Designing a minibinder against a Brevibacillus DUF2487 protein

The surface covered by this binder was mostly helical, with a short stretch of strand alongside. It mixed exposed hydrophobic side chains with charged and polar ones. The target was a DUF2487 family protein from Brevibacillus, possibly one domain of it, and the 63-residue binder lay against it with two helices.

Target sequence: MQWNVEELQGFEAVRPYYDSAILPHYIFDKKLSIATNATRMGYLSSLAMAVEQRLKGRIVLFPLMYQIKEDAAGPNEIQLPNEFDYHFILRFSGIDVHLPQYQDVDTHVEFLTISDEDLESEIRFQITCDVLYQEILQIWQKHKR

Starting binder sequence: NSYDEATRNFFKSIAKLVKKEIKKHIDDDDDGDDDELMEKVGEILRIGLKQYVKLMRRLRERQ

The two are predicted to dock like this:
């Protein structure tokens, strides 16, 4: 399910079928140009959308969430909606991201990482989408039993 | 076995990418450039094998 008004108007009626969320999460890197940050944000958003399209159910795709890292910042802490049994946090590798210490223990939180190499071509985009798709399927299969 | 199923599904997806490139090559009515097709297929397979190894490592780490 995509994050738009048309698809989400009926969400409460179908909520039990959507136990999972994809949460694209980006940390703005002050060392990179605005254009480079925008390109990485756009790639992450497009990839999350493509993964949701392949799964075609069970998943609510959230809009891209971003943080701007402060100079004296502590750990990059992500806040979850906690409306789902599974939260798949899609992010770039190499940036340390932490959950709040009081996170609900009944939720599964999984970090799905990509690298900057993955932006180099459409072929790499499609294969990265396949990797993420398979990771999600395997996480779901592991917890079925 | 979850590894066997992930392997089959991943390489089915890679095969789809290869088939899509072959179809585009045939549909473009371009008989003279099979070497460009082979380069694209080679890239898909190379990247695919690298990403498969990464996938298997990640799945093992979640065990």
């Amino acid at each position: 399910m995509q994050w738009n008004v048309e698809e989400l108007q009926g969400f409460e009626a179908v909520r039990p079928y959507y136990d999972s969320a994809i949460l694209p999460h980006y940390i703005f890197d002050k060392k990179l140009s605005i254009a480079t940050n925008a390109t990485r944000m756009g790639y992450l958003s497009s990839l999350a959308m493509a993964v949701e399209q392949r799964l075609k159910g069970r998943i609510v795709l959230f809009p891209l969430m971003y943080q701007i890292k402060e100079d004296a910042a502590g750990p990059n802490e992500i806040q979850l909606p906690n409306e789902f049994d599974y939260h798949f946090i899609l992010r770039f590798s190499g940036i340390d991201v932490h959950l709040p210490q009081y996170q609900d223990v009944d939720t599964h939180v999984e970090f799905l990482t990509i690298s900057d190499e993955d932006l180099e071509s459409e072929i790499r985009f499609q294969i990265t989408c396949d990797v993420l798709y398979q990771e999600i399927l395997q996480i779901w299969q592991k917890h079925k039993r | 076995n979850s590894y066997d199923e992930a392997t089959r599904n991943f390489f089915k997806s890679i095969a789809k990418l290869v088939k899509k490139e072959i179809k585009k090559h045939i549909d473009d009515d371009d008989d003279g450039d099979d070497d460009e097709l082979m380069e694209k297929v080679g890239e898909i397979l190379r990247i695919g094998l690298k990403q498969y190894v990464k996938l298997m490592r990640r799945l093992r780490e979640r065990q």

All structures here were computed, and every change in binding reflects how a structure prediction model rated the interface, with nothing measured. Each design was built on the best so far, the baseline, and compared with it.

The first design made the substitution K50E in the binder's second helix, and predicted affinity increased greatly. K50 had made no lasting contact with the target, whereas E50 formed a salt bridge with the target's R124. Replacing a positive charge with a negative one beside that arginine probably outweighed two apparent costs: E50 sat near the target's acidic E117, and the binder's Q51 lost its hydrogen bond to the target's D118. This design became the baseline.

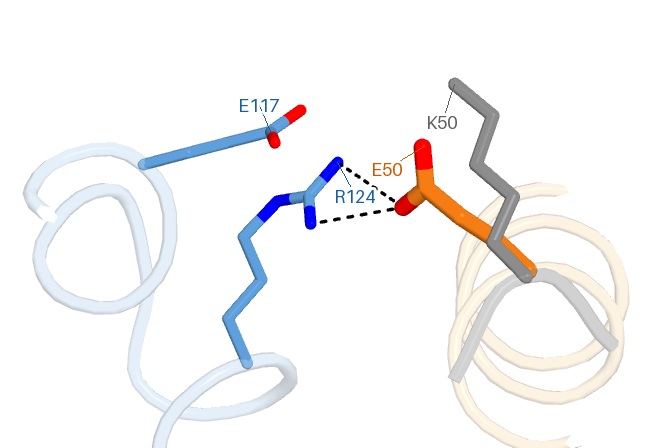
K50E beside target residues E117 and R124, with the old side chain in gray, the new one in orange and the target's residues in blue. The close-ups each come from a single predicted structure, whose polar contacts are dashed; some don't hold up in repeat predictions, and the text doesn't count them.

Next came L59M, toward the end of the same helix, and computed binding went down. The leucine had rested against the target's E135 and Q138, while methionine reached only Q138. The binder's Q51 picked up the target's V131, but its L55 lost the target's Q134, and its R58 lost a hydrogen bond to the backbone of the target's T113. The more flexible methionine may have supported this region less well. L59 stayed.

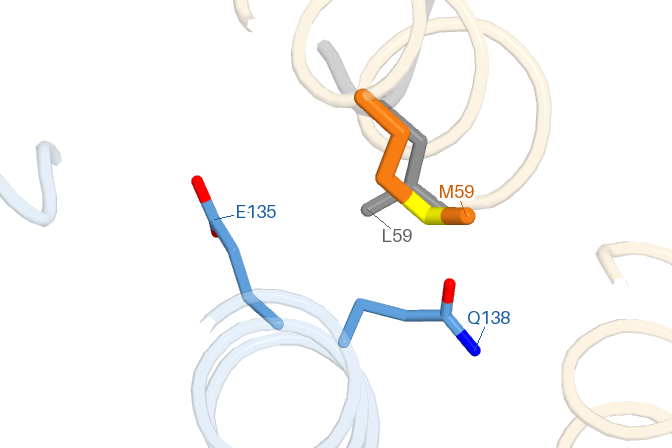
L59M with target residues E135 and Q138.

E39A and K54I, made together in the second helix, were predicted to stabilize the complex. Position 39 had no persistent target contact before or after. K54 had only grazed the target's E117, and I54 had no regular partner. The binder's L59 also lost touch with the target's E135. These contacts do not explain the gain, and neither substitution can be credited alone. Both entered the baseline.

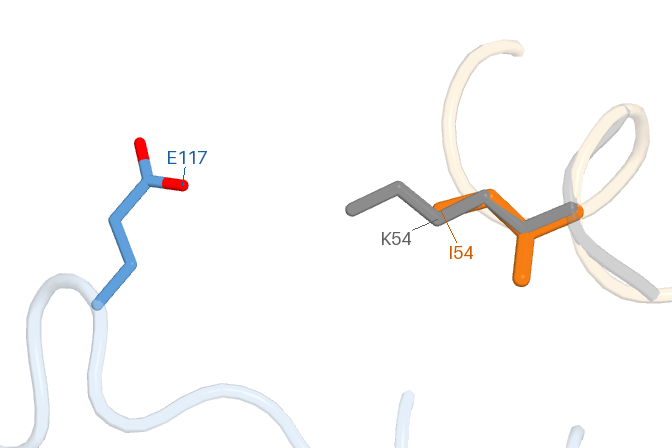
K54I with target residue E117.

With Q51K, the binder was predicted to bind more tightly. Glutamine had lain against the target's I127. Lysine kept that contact, added the target's V131 and formed a salt bridge with its D118, while the binder's K40 came to rest on the target's I123. Lysine's long hydrocarbon stem and charged tip seem to suit a spot where hydrophobic surface borders an acid, even with the target's positive R124 nearby. K51 was carried forward.

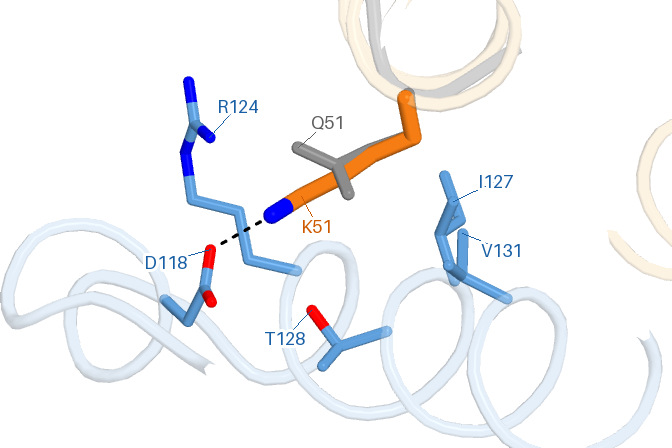
Q51K with target residues D118, R124, I127, T128 and V131.

I47V, one helical turn earlier, left predicted affinity about the same. Isoleucine had touched the target's I123, R124 and I127. Valine, a carbon smaller, let go of I123 but held the others, and the binder's E43 gained a hydrogen bond to the target's S121. A slightly smaller branched side chain was apparently tolerated, but the baseline kept I47.

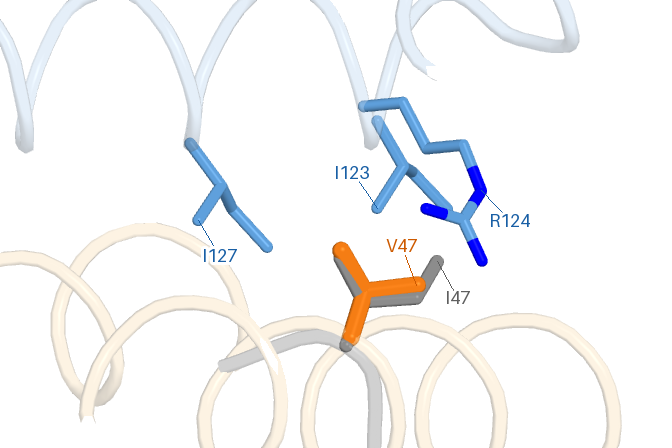
I47V with target residues I123, R124 and I127.

The pair K51D and R62Q was predicted to destabilize the complex severely. The model could no longer place the binder reliably, so only the old contacts can be described. K51 had paired with the target's D118, which an aspartate would be expected to repel. R62, near the binder's C-terminus, had formed salt bridges with the target's E110 and E135, hydrogen-bonded to the backbone of its F111 and leaned on its I139. Both substitutions removed a positive charge facing acids, though their separate effects are unknown. Neither was kept.

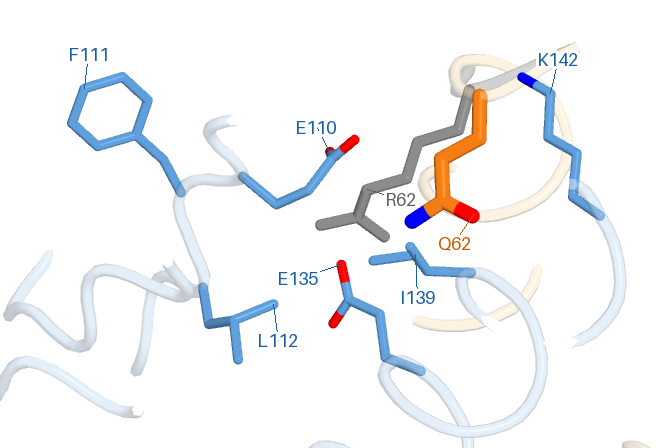
R62Q with target residues E110, F111, L112, E135, I139 and K142.

In the first helix, A6Q and L17V were made together, and computed binding went down sharply. A6 had sat snugly against the target's Q138, whereas glutamine only brushed Q134 and Q138. L17 had covered the target's Q126 and I127, and the shorter valine just skimmed Q126. The binder also lost contacts from its S2, F10 and K40 to the target's Q138, D130 and I123, respectively. Crowding at one end of the helix and a gap at the other could each have contributed. The baseline was unchanged.

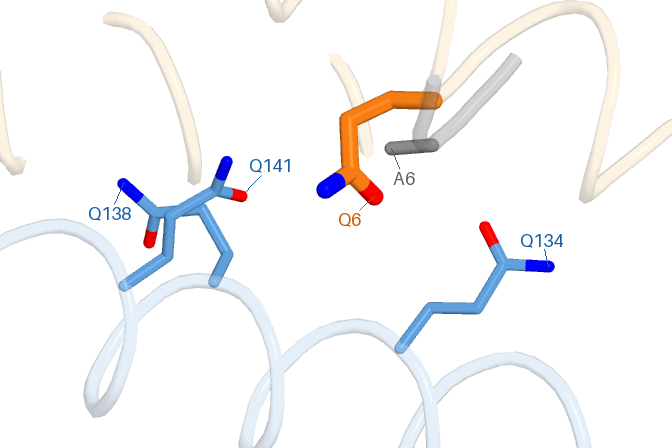
A6Q with target residues Q134, Q138 and Q141.

Predicted affinity decreased with R62P. Proline held on to nothing on the target, giving up the arginine's salt bridges with E110 and E135, its contacts with F111 and I139, and a hydrogen bond from the binder's backbone to the target's K142. Losing that charged network is the likely cause, and proline may also have disturbed the end of the helix. R62 stayed.

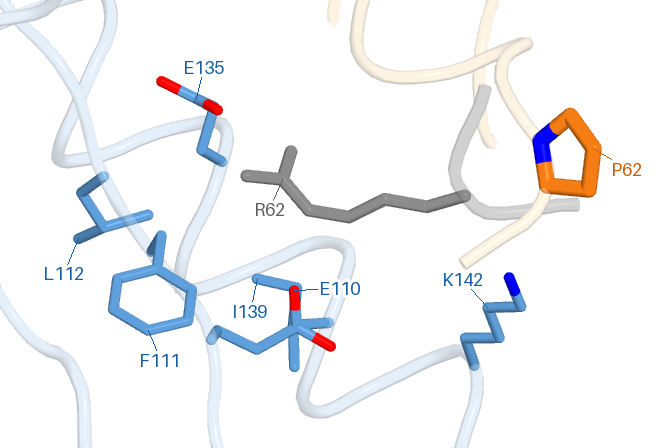
R62P with target residues E110, F111, L112, E135, I139 and K142.

The design carrying L55E, in the second helix, was predicted to bind much more weakly. Leucine had nestled against the target's V131 and Q134. Glutamate lay against the target's E135 instead, trading a hydrophobic contact for a probable repulsion between acids. The first helix was affected too: its N9 picked up the target's Q134, but its S2 lost hydrogen bonding to the target's Q138 and its F10 slipped off the target's I127. The substitution was dropped.

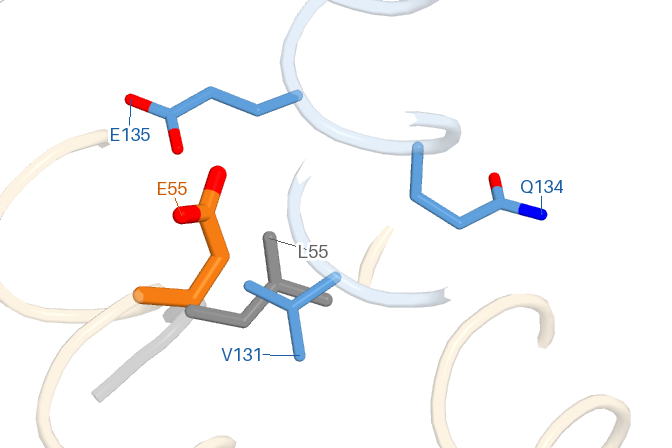
L55E with target residues V131, Q134 and E135.

One turn along, R58T was predicted to destabilize the complex. Arginine had hydrogen-bonded to both the side chain and backbone of the target's T113 and formed a salt bridge with its E135. Threonine made only a glancing contact with E135, and the binder's K40 lost the target's I123. Threonine presumably lacked the reach and charge to link the target's strand and helix. R58 was retained.

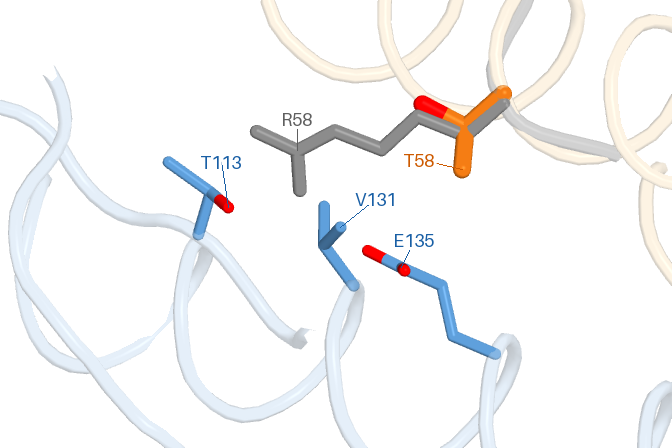
R58T with target residues T113, V131 and E135.

For F10I, in the first helix, computed binding went down. The phenylalanine ring had spanned the target's I127, D130 and V131. Isoleucine kept D130 and V131 but exchanged I127 for Q134. The binder's I14 also lost the target's I127, and its K51 lost V131. New contacts from the binder's N9 and K51 to the target's Q134 and T128 did not compensate, suggesting that phenylalanine's shape fitted the hydrophobic patch better. F10 remained.

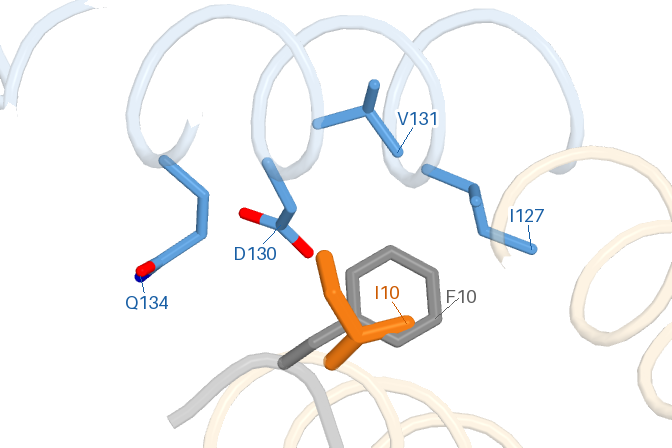
F10I with target residues I127, D130, V131 and Q134.

Combining I44S and L55I in the second helix produced a large decrease in predicted affinity. No dependable binding arrangement emerged, leaving the new contacts unknown. I44 had rested on the target's I123, and L55 on its V131 and Q134. Serine offers little hydrophobic surface, and isoleucine branches closer to the backbone than leucine, so either or both could have spoiled the fit. Neither was adopted.

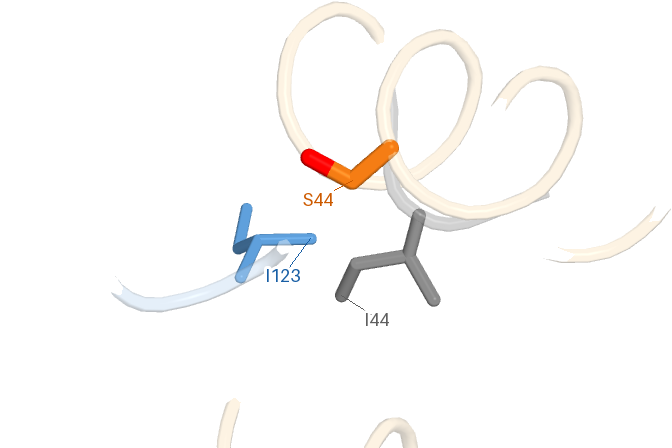
I44S with target residue I123, shown with the variant laid onto the baseline's pose.

At the binder's N-terminus, S2L made essentially no difference to computed binding. Serine had hydrogen-bonded to the target's Q138 through its side chain and backbone, while leucine lay against the target's Q141. Either those exposed hydrogen bonds were worth little or the new contact made up for them. The baseline kept S2.

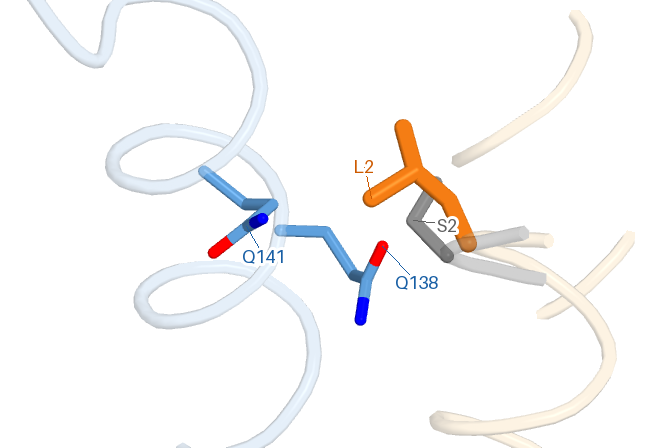
S2L with target residues Q138 and Q141.

With F10W, the binder was predicted to bind more weakly. Tryptophan touched the target's I127, D130 and V131, just as phenylalanine had, and the only loss was between the binder's K40 and the target's I123. The contacts say little about why it did worse. Taken with F10I, the result suggests a site sensitive to size and shape, and F10 was kept.

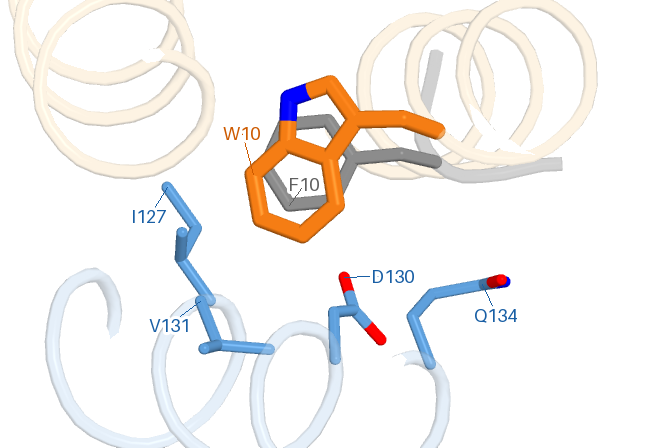
F10W with target residues I127, D130, V131 and Q134.

R62N lowered predicted affinity. Asparagine preserved the binder's backbone hydrogen bond to the target's K142 but lost the side-chain contacts with the target's E110, F111, E135 and I139. The binder's K40 again came away from the target's I123. Since both asparagine and proline fell short, arginine's long, charged side chain was probably what mattered. It stayed in the baseline.

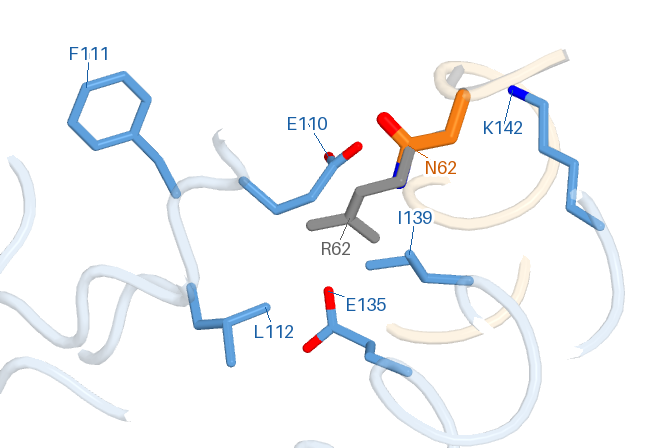
R62N with target residues E110, F111, L112, E135, I139 and K142.

I47M was predicted to destabilize the complex strongly. Methionine still touched the target's I123 and R124 but lost I127, which both isoleucine and valine had reached. The binder's K40 also lost the target's I123, and its K51 moved away from the target's R124. A compact, branched side chain seems to sit in this spot better than a long, flexible one. I47 was retained.

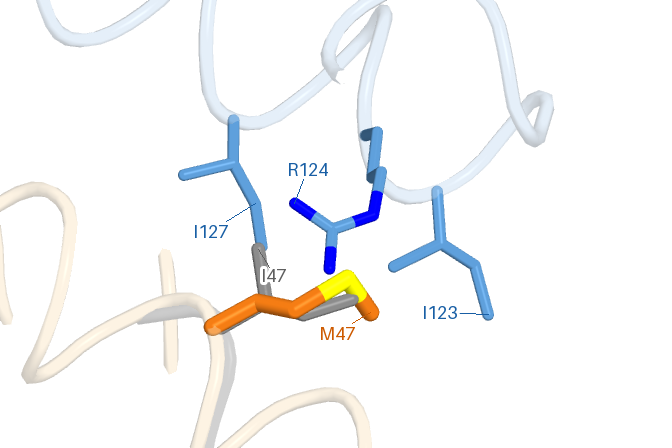
I47M with target residues I123, R124 and I127.

When S2Q and I47W were introduced together, computed binding went down steeply. Q2 only flanked the target's Q138 loosely, without serine's hydrogen bonds. W47 kept the target's R124 and I127, left I123 and spread toward E117 and D118. The binder's E50 lost its salt bridge with the target's R124, which paired with the binder's E43 instead. The bulky ring is the likelier culprit, given the tolerance for S2L and the cost of I47M, but it was not tested alone. Neither substitution was kept.

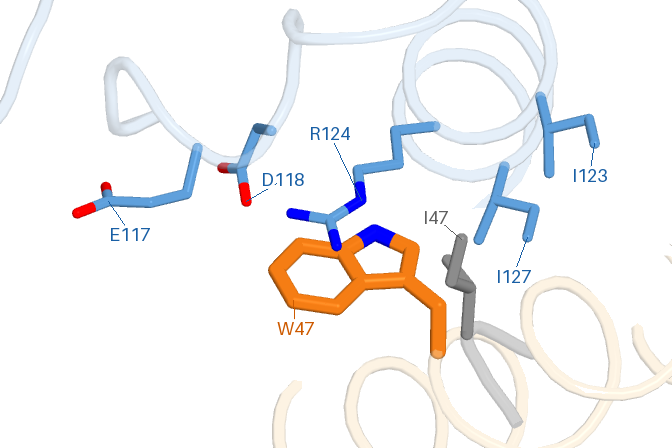
I47W with target residues E117, D118, I123, R124 and I127.

The best design overall was the baseline reached with Q51K, carrying E39A, K50E, Q51K and K54I. It was predicted to bind far more tightly than the starting binder, with a confidently modelled interface.

Final binder sequence: NSYDEATRNFFKSIAKLVKKEIKKHIDDDDDGDDDELMAKVGEILRIGLEKYVILMRRLRERQ

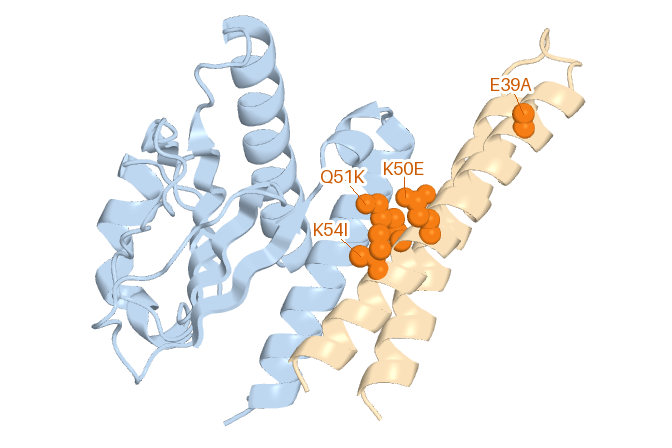
The whole final complex, with the target in pale blue, the binder in pale orange and the side chains that differ from the start as orange spheres.

The predictions favor a binder that covers the target's I123, I127 and V131 with closely fitted hydrophobic side chains. That meant phenylalanine at binder position 10, isoleucine or valine at 47 and leucine at 55, with leucine also preferred to methionine at 59. The binder's A6, L17 and I44 look worth keeping, although each was changed only as part of a pair. Its position 2 was more forgiving.

Around that core, the predictions favor complementary charges: glutamate at binder position 50 for the target's R124, lysine at 51 for its D118, and arginines at 58 and 62 for its E135, E110 and the neighboring strand. They disfavor an acid at 55, short neutral replacements for those arginines, and longer or bulkier side chains at 10 and 47.